The target was prephenate dehydrogenase from Alteromonadaceae, possibly a single domain of the enzyme.

Target sequence: MNQVIDSLKQNLQLLYRKALDADARLDQLSAQGKGKFQQIFPAHAGFGTDNTRFSPYVAEVAEQVLQIEQAIDTPEPELIADTVKKMELLFSTLANFSASLKS

Starting nanobody, numbered sequentially along the chain: QVQLQESGGGLVQAGGSLRLSCAASGTTVSINVSGWYRQAPGKEREFVATILWDGSTDYADSVKGRFTISRDNAKNTVYLQMNSLKPEDTAVYYCAVGDIKKNGRVYWGQGTQVTVSS

Predicted complex (target, then binder):
């Protein structure tokens, strides 16, 4: 369990770094008039927020990591699985976004 | 209303040290994610360091071993101890707090200038 929580925290720090960098780039594009931005994820992706920036989604995942860490008993397996799924979606989407900027 | 006030910047010789402070109000640093970013003239903002609610830290490779992020929960303040400063560290340094309970809003300070002369 501690190894899982430590891994989630390491990934969370990496996600914040990547998300804030991506959001800064989105802000630049918006200021240049070069974009009409939609929600990063559709509602069926399972996030409770909708936003045109990445960091609010990362913060939702951060709250889930905190819940896992603070569980009095063993954390619900479904919460851990949902957290991992959301992290994978964020990493994949951030990678695709970064790749689109280089083309 | 969240406010972040950075201080501690200035002019320093290469090899010297500075300690930056970020005093927060309207948000609580001990339960959120805090960090430092910097922006040099003509460059994009870059990551420097983060600290999580449990005290776990991460650093950019370029500052690892020279910079230390910390916080004082009683003062609601985040610090960046910068040692062995290089001219390449010259930038405006910004404190950031990601408030996980308020829809993930990230708050930024106004920045403090750090200038490292050779």
């Amino acid at each position: 369990m501690n190894q899982v929580i430590d891994s989630l925290k390491q990934n969370l720090q990496l996600l914040y770094r990547k998300a804030l960098d991506a959001d800064a780039r989105l802000d630049q594009l918006s200021a240049q008039g070069k974009g009409k931005f939609q929600q990063i994820f559709p509602a069926h992706a399972g996030f409770g927020t909708d936003n045109t920036r990445f960091s609010p989604y990362v913060a939702e995942v951060a709250e889930q990591v905190l819940q896992i860490e603070q569980a009095i008993d063993t954390p619900e397996p479904e919460l851990i699985a949902d957290t991992v799924k959301k992290m994978e979606l964020l990493f994949s989407t951030l990678a695709n976004f970064s790749a689109s900027l280089k083309s | 209303q969240v406010q972040l006030q950075e201080s501690g910047g200035g002019l320093v010789q290469a090899g010297g040290s500075l300690r930056l402070s970020c005093a927060a109000s309207g948000t609580t640093v001990s339960i959120n994610v805090s960090g430092w970013y910097r922006q040099a003239p003509g460059k994009e903002r870059e990551f420097v360091a983060t600290i999580l609610w449990d005290g776990s830290t991460d650093y950019a490779d370029s500052v690892k071993g020279r910079f230390t992020i910390s916080r004082d929960n009683a003062k609601n303040t985040v610090y960046l101890q910068m040692n062995s400063l290089k001219p390449e560290d010259t930038a405006v340094y910004y404190c950031a707090v990601g408030d996980i309970k308020k829809n993930g809003r990230v708050y930024w300070g106004q920045g403090t200038q750090v200038t490292v002369s050779s």

Every structure and binding outcome here was predicted from a modeled interface, and none was measured.

The first step, T57->V in CDR2, was predicted to be neutral. Threonine only grazed target Q13, and the similarly shaped valine did the same, so the hydroxyl seemed to contribute little. The starting design remained the baseline.

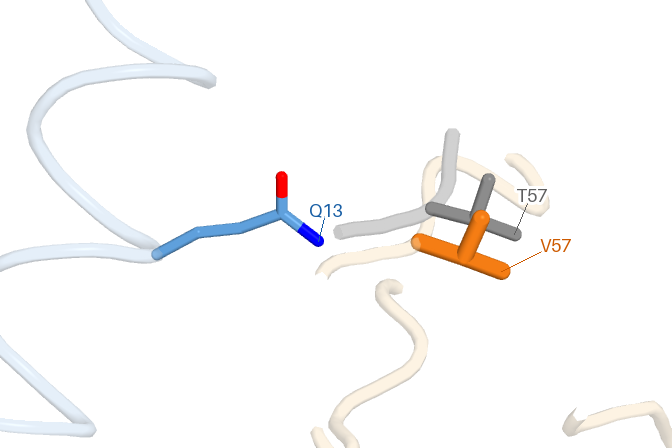
T57->V beside target Q13, with the old side chain in gray, the new one in orange and target residues in blue. In every panel, a dashed line is a polar contact in that particular model; the text goes by what most predictions agree on, which may be fewer bonds.

G98->K in CDR3 was computed to be strongly unfavorable. Glycine had made no steady contact, and with lysine the nanobody could no longer be placed reliably on the target. A long, charged side chain may have been hard to accommodate here, and it was not kept.

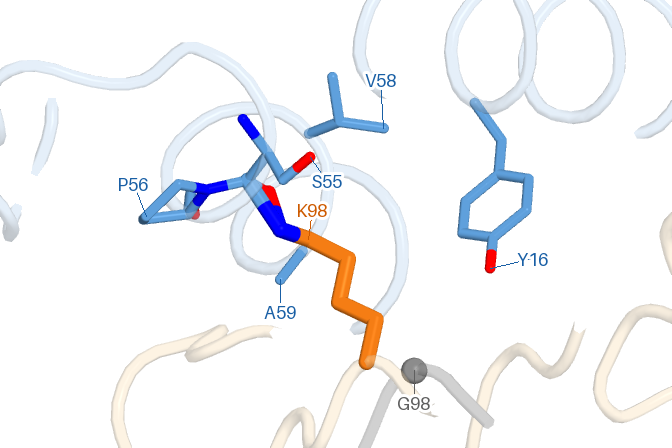
G98->K with target Y16, S55, P56, V58 and A59.

With N103->E in CDR3, computed binding stayed about level. Both side chains merely brushed target P56. The salt bridge from binder K101 to target E63 disappeared without evident cost, and the baseline stood.

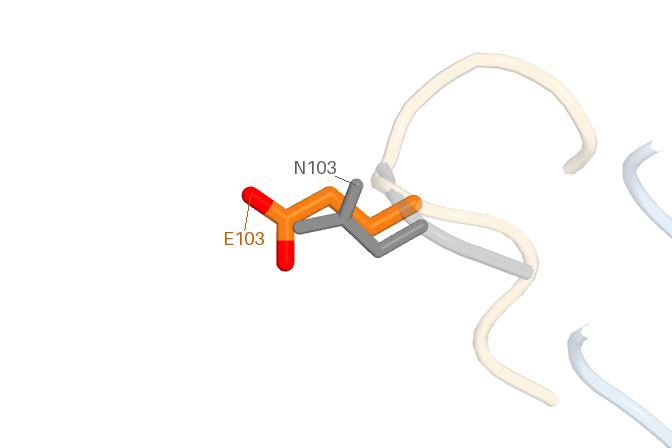
N103->E, with no target residue near enough to be drawn.

K101->L, also in CDR3, was predicted to weaken binding sharply and was dropped. Leucine could not pair with target E63 as lysine had, and no dependable binding arrangement emerged. Yet the previous step had lost that salt bridge harmlessly, so the contacts did not explain the size of this setback.

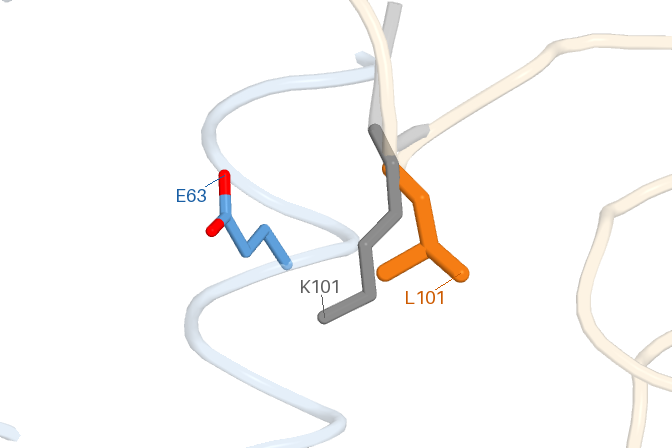
K101->L with target E63.

For G98->F in CDR3, computed binding went up greatly. Where glycine had offered no side chain, the phenyl ring settled against target Y16, S55, V58 and A59. Binder T50 also came to rest on target Y16, and the backbone of binder G104 gained a hydrogen bond to target S55, while that of binder S56 lost one to target Q13. The ring probably filled a largely nonpolar space between helices, which would also account for the poor result with lysine. This design became the baseline.

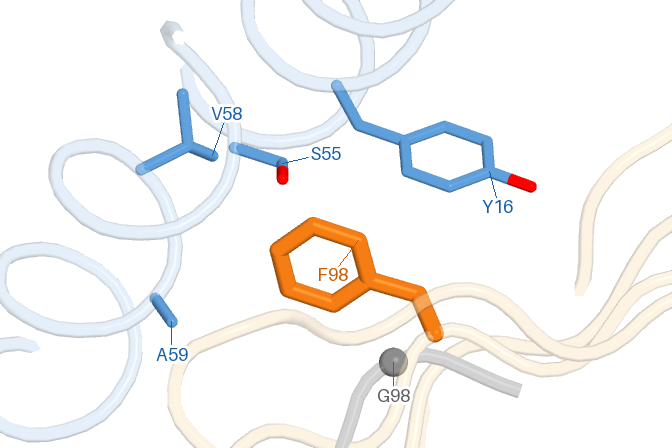
G98->F with target Y16, S55, V58 and A59.

N103->F in CDR3 was predicted to be neutral and was not adopted. Like asparagine, phenylalanine only skimmed target S55, P56 and A59. An aromatic ring apparently added little at a position too peripheral to bury it.

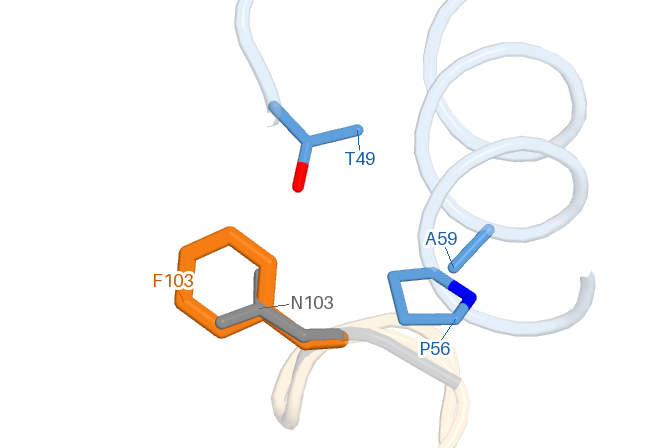
N103->F with target T49, P56 and A59.

W53->L in CDR2 was far inferior by the score. Tryptophan had lain against target L12, V65 and L66 while donating a hydrogen bond to target E69. With leucine, the modeled placement became uncertain. Leucine is hydrophobic too, but it lacks both the broad ring and the indole NH, and either may have mattered. W53 stayed.

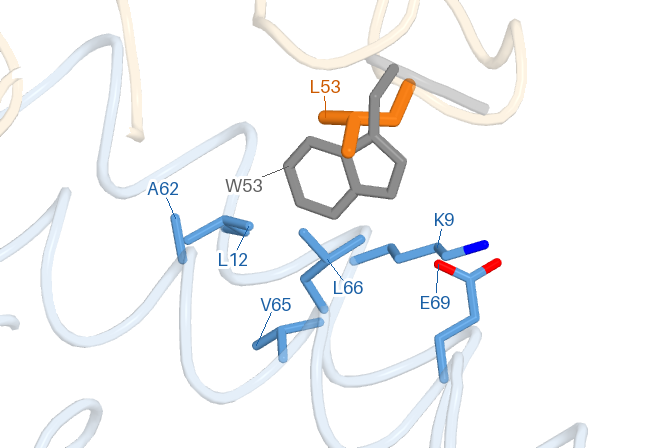
W53->L with target K9, L12, A62, V65, L66 and E69.

Computed binding went down with D54->P in CDR2. Aspartate had leaned on target K9 and formed a salt bridge with it, despite lying near the like charge of target E69. Proline made no lasting contact. Binder L52 reached target L12 and binder S56 regained its backbone hydrogen bond to target Q13, but binder G104 lost its bond to target S55. The charge pair was probably worth more than the nearby repulsion cost, although proline may also have constrained the loop. D54 was retained.

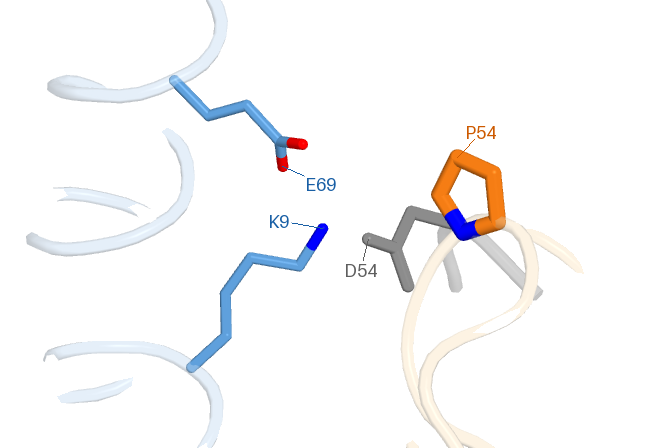
D54->P with target K9 and E69.

The next step combined L52->Y in CDR2 with G104->S in CDR3, and was predicted to be highly deleterious. Binder L52 had rested on target K9 and Q13, and binder G104 had bonded to target S55 through its backbone. The variant had no convincing placement. Tyrosine might have crowded the interface, or serine might have disturbed a loop shape that needed glycine, but the effects could not be separated. Neither was kept.

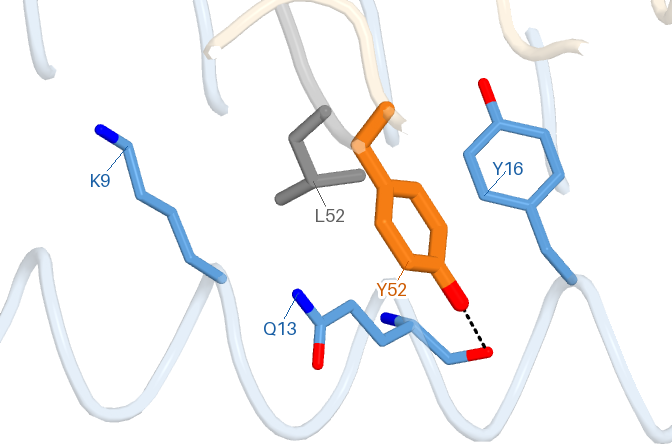
L52->Y with target K9, Q13 and Y16.

D58->Y in CDR2 was computed to be favorable. The aspartate residue had made a backbone hydrogen bond to target Q13 and a salt bridge with target R17. Tyrosine gave these up and lay against target Q10 and Q13, while binder T50 lost its hydrogen bond to that same Q13 and binder L52 drew away from it. Glutamines offer methylene groups and flat amides for a ring to cover, and this packing seemed to outweigh the exposed polar interactions it replaced. Y58 joined F98 in the baseline.

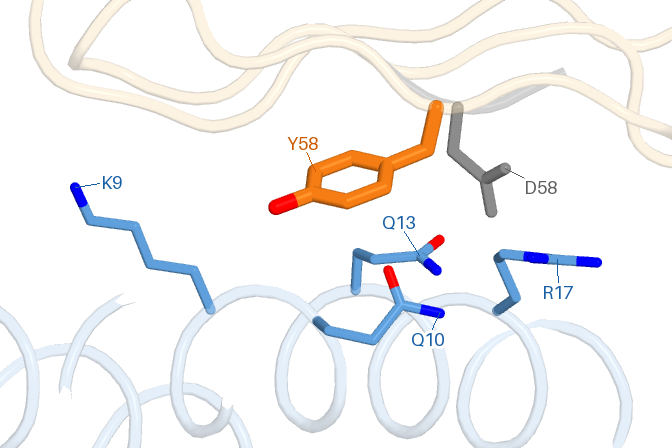
D58->Y with target K9, Q10, Q13 and R17.

I100->T in CDR3 was predicted to weaken binding greatly. Isoleucine had fitted against target A62, E63 and L66. The smaller, more polar threonine made only glancing contact with target Y16, A59, A62 and E63, and binder W53 lost its packing against target V65. Nonpolar bulk here probably both covered the helix and supported the tryptophan's fit. The baseline kept I100.

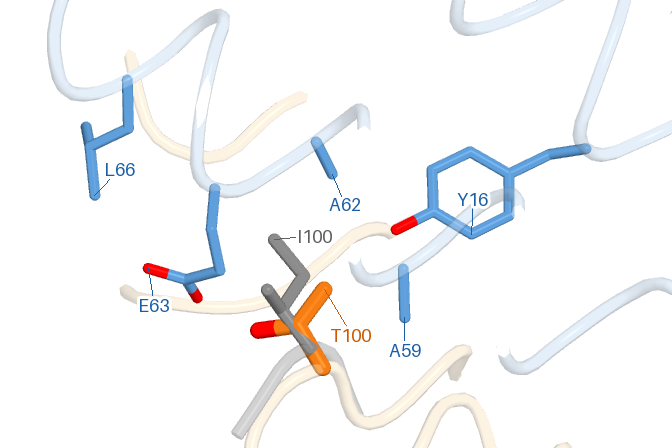
I100->T with target Y16, A59, A62, E63 and L66.

Together, V33->I in CDR1 and D99->E in CDR3 were superior by the score. Isoleucine sat against target Y16 as valine had, and neither acidic residue at binder position 99 touched the target consistently. Binder F98 extended its contact to target L20, while the salt bridge from binder K101 to target E63 was lost. A snugger fit around target Y16 was plausible, but neither substitution could be credited alone. Both were carried into the baseline.

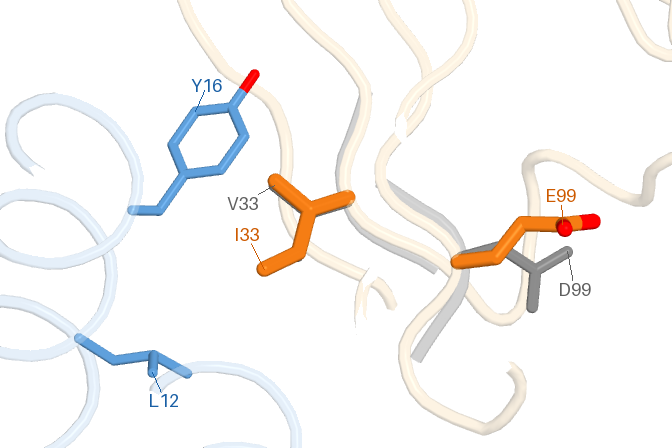
V33->I and D99->E with target L12 and Y16.

Pairing I33->E in CDR1 with F98->E in CDR3 was computed to be very unfavorable. Both original residues had pressed against target Y16, and F98 had also covered target L20, S55, V58 and A59. With the glutamates, no trustworthy complex was predicted. Burying carboxylates against this mostly nonpolar surface would likely be costly, though the share of each was unknown. The baseline was unchanged.

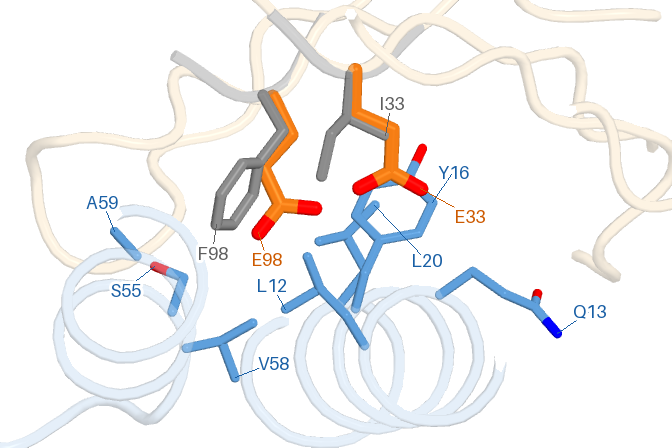
F98->E and I33->E, laid onto the earlier design's pose, with target L12, Q13, Y16, L20, S55, V58 and A59.

T50->V in CDR2 left computed binding essentially unchanged. Threonine by now only brushed target Q13 and Y16, whereas valine made firmer contact with the tyrosine. That added packing brought no clear gain, so T50 remained.

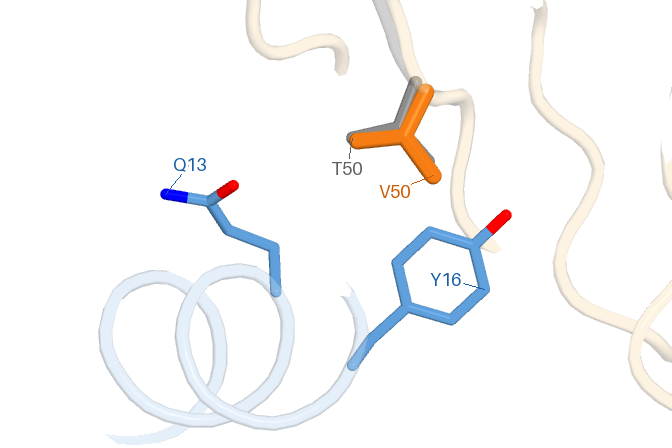
T50->V with target Q13 and Y16.

Under Y58->D in CDR2 and F98->Q in CDR3, computed binding went down steeply. Aspartate kept contact with target Q13 but not Q10. Glutamine still met target Y16 and A59 and hydrogen-bonded to the backbone of target S55, but no longer covered target L20 or V58. Binder T50, L52 and S56 picked up contacts with target Y16 or Q13, while binder Y37 lost its packing against target Y16, and binder I100 against target E63 and L66. The new contacts apparently could not replace the aromatic packing. Since each ring had helped when introduced alone, both losses probably contributed, and the pair was discarded.

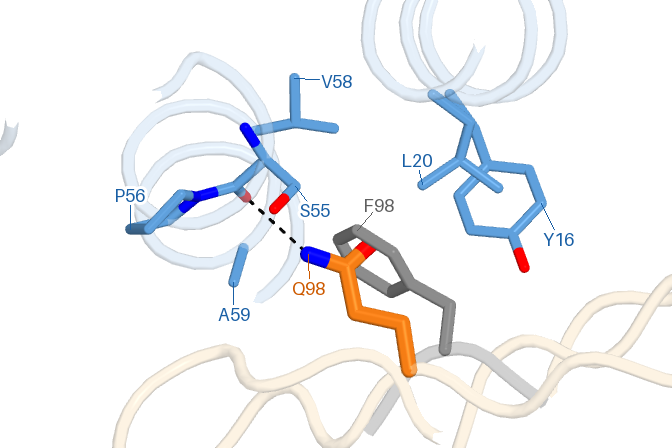
F98->Q with target Y16, L20, S55, P56, V58 and A59.

G35->R in CDR1 was predicted to be severely deleterious. Glycine had lain just within reach of target Y16, and the arginine variant found no reliable position on the target. There was probably too little room for a large, charged side chain, so G35 stayed.

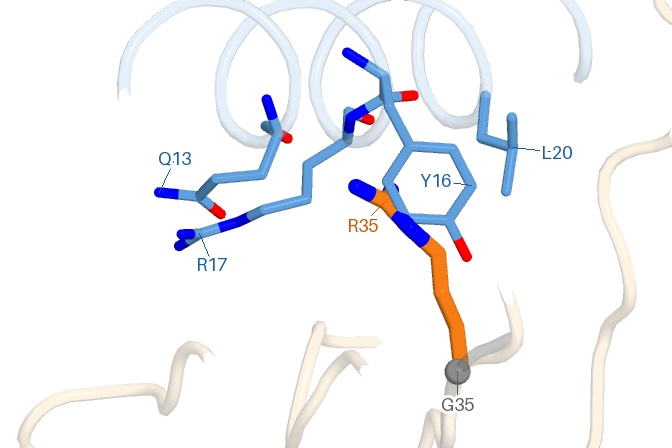
G35->R, laid onto the earlier design's pose, with target Q13, Y16, R17 and L20.

L52->I in CDR2 was about equal to the baseline by the score. Either isomer rested against target K9, and binder W53 gained contact with that lysine as well. The position seemed to tolerate a change in branching, and the substitution was not carried forward.

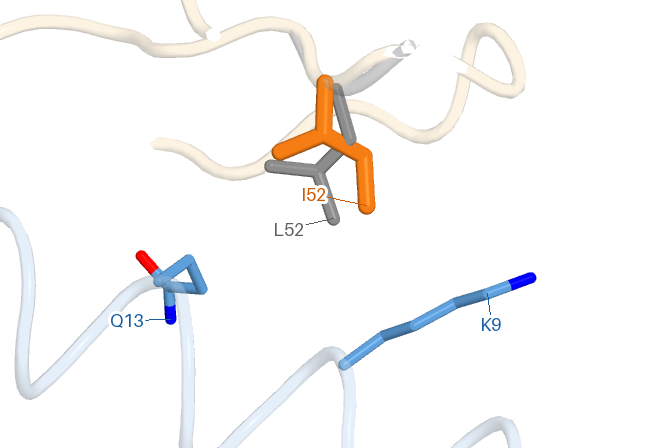
L52->I with target K9 and Q13.

The best design overall carried V33->I, D58->Y, G98->F and D99->E. It was far superior to the start by the score, and its interface was predicted with confidence.

Final sequence: QVQLQESGGGLVQAGGSLRLSCAASGTTVSINISGWYRQAPGKEREFVATILWDGSTYYADSVKGRFTISRDNAKNTVYLQMNSLKPEDTAVYYCAVFEIKKNGRVYWGQGTQVTVSS

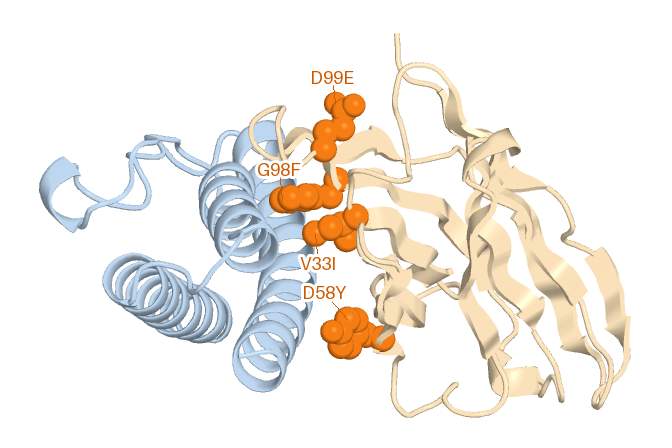
The final complex, with the target in pale blue, the binder in pale orange and the side chains that differ from the start as orange spheres.

The predictions favored a binder that covered the target's helical face with well-fitted aromatic and aliphatic side chains. Target Y16 and L20 were central. Binder F98 spanned them and reached target S55, V58 and A59, with binder I33 and Y37 also meeting the tyrosine, and binder Y37, V106 and W108 meeting the leucine. On the neighboring patch, the models preferred tryptophan at binder position 53, to cover target L12, V65 and L66 and bond to target E69. They also preferred the nonpolar bulk of isoleucine at binder position 100, against target A62, E63 and L66.

Around these patches, the predictions favored tyrosine at binder position 58 over target Q10 and Q13, and aspartate at 54 with leucine or isoleucine at 52 facing target K9. In the final model, framework F47 also lay against target R17 and framework E44 paired with target R25, though neither was varied. The substitutions tried at binder positions 50, 57 and 103 made little difference.

The changes to avoid, by these predictions, were charged or polar residues in place of F98, smaller side chains at binder positions 53 and 100, proline at 54 and a bulky, charged residue at 35. Leucine at binder position 101 was also disfavored, even though the lysine's salt bridge appeared dispensable.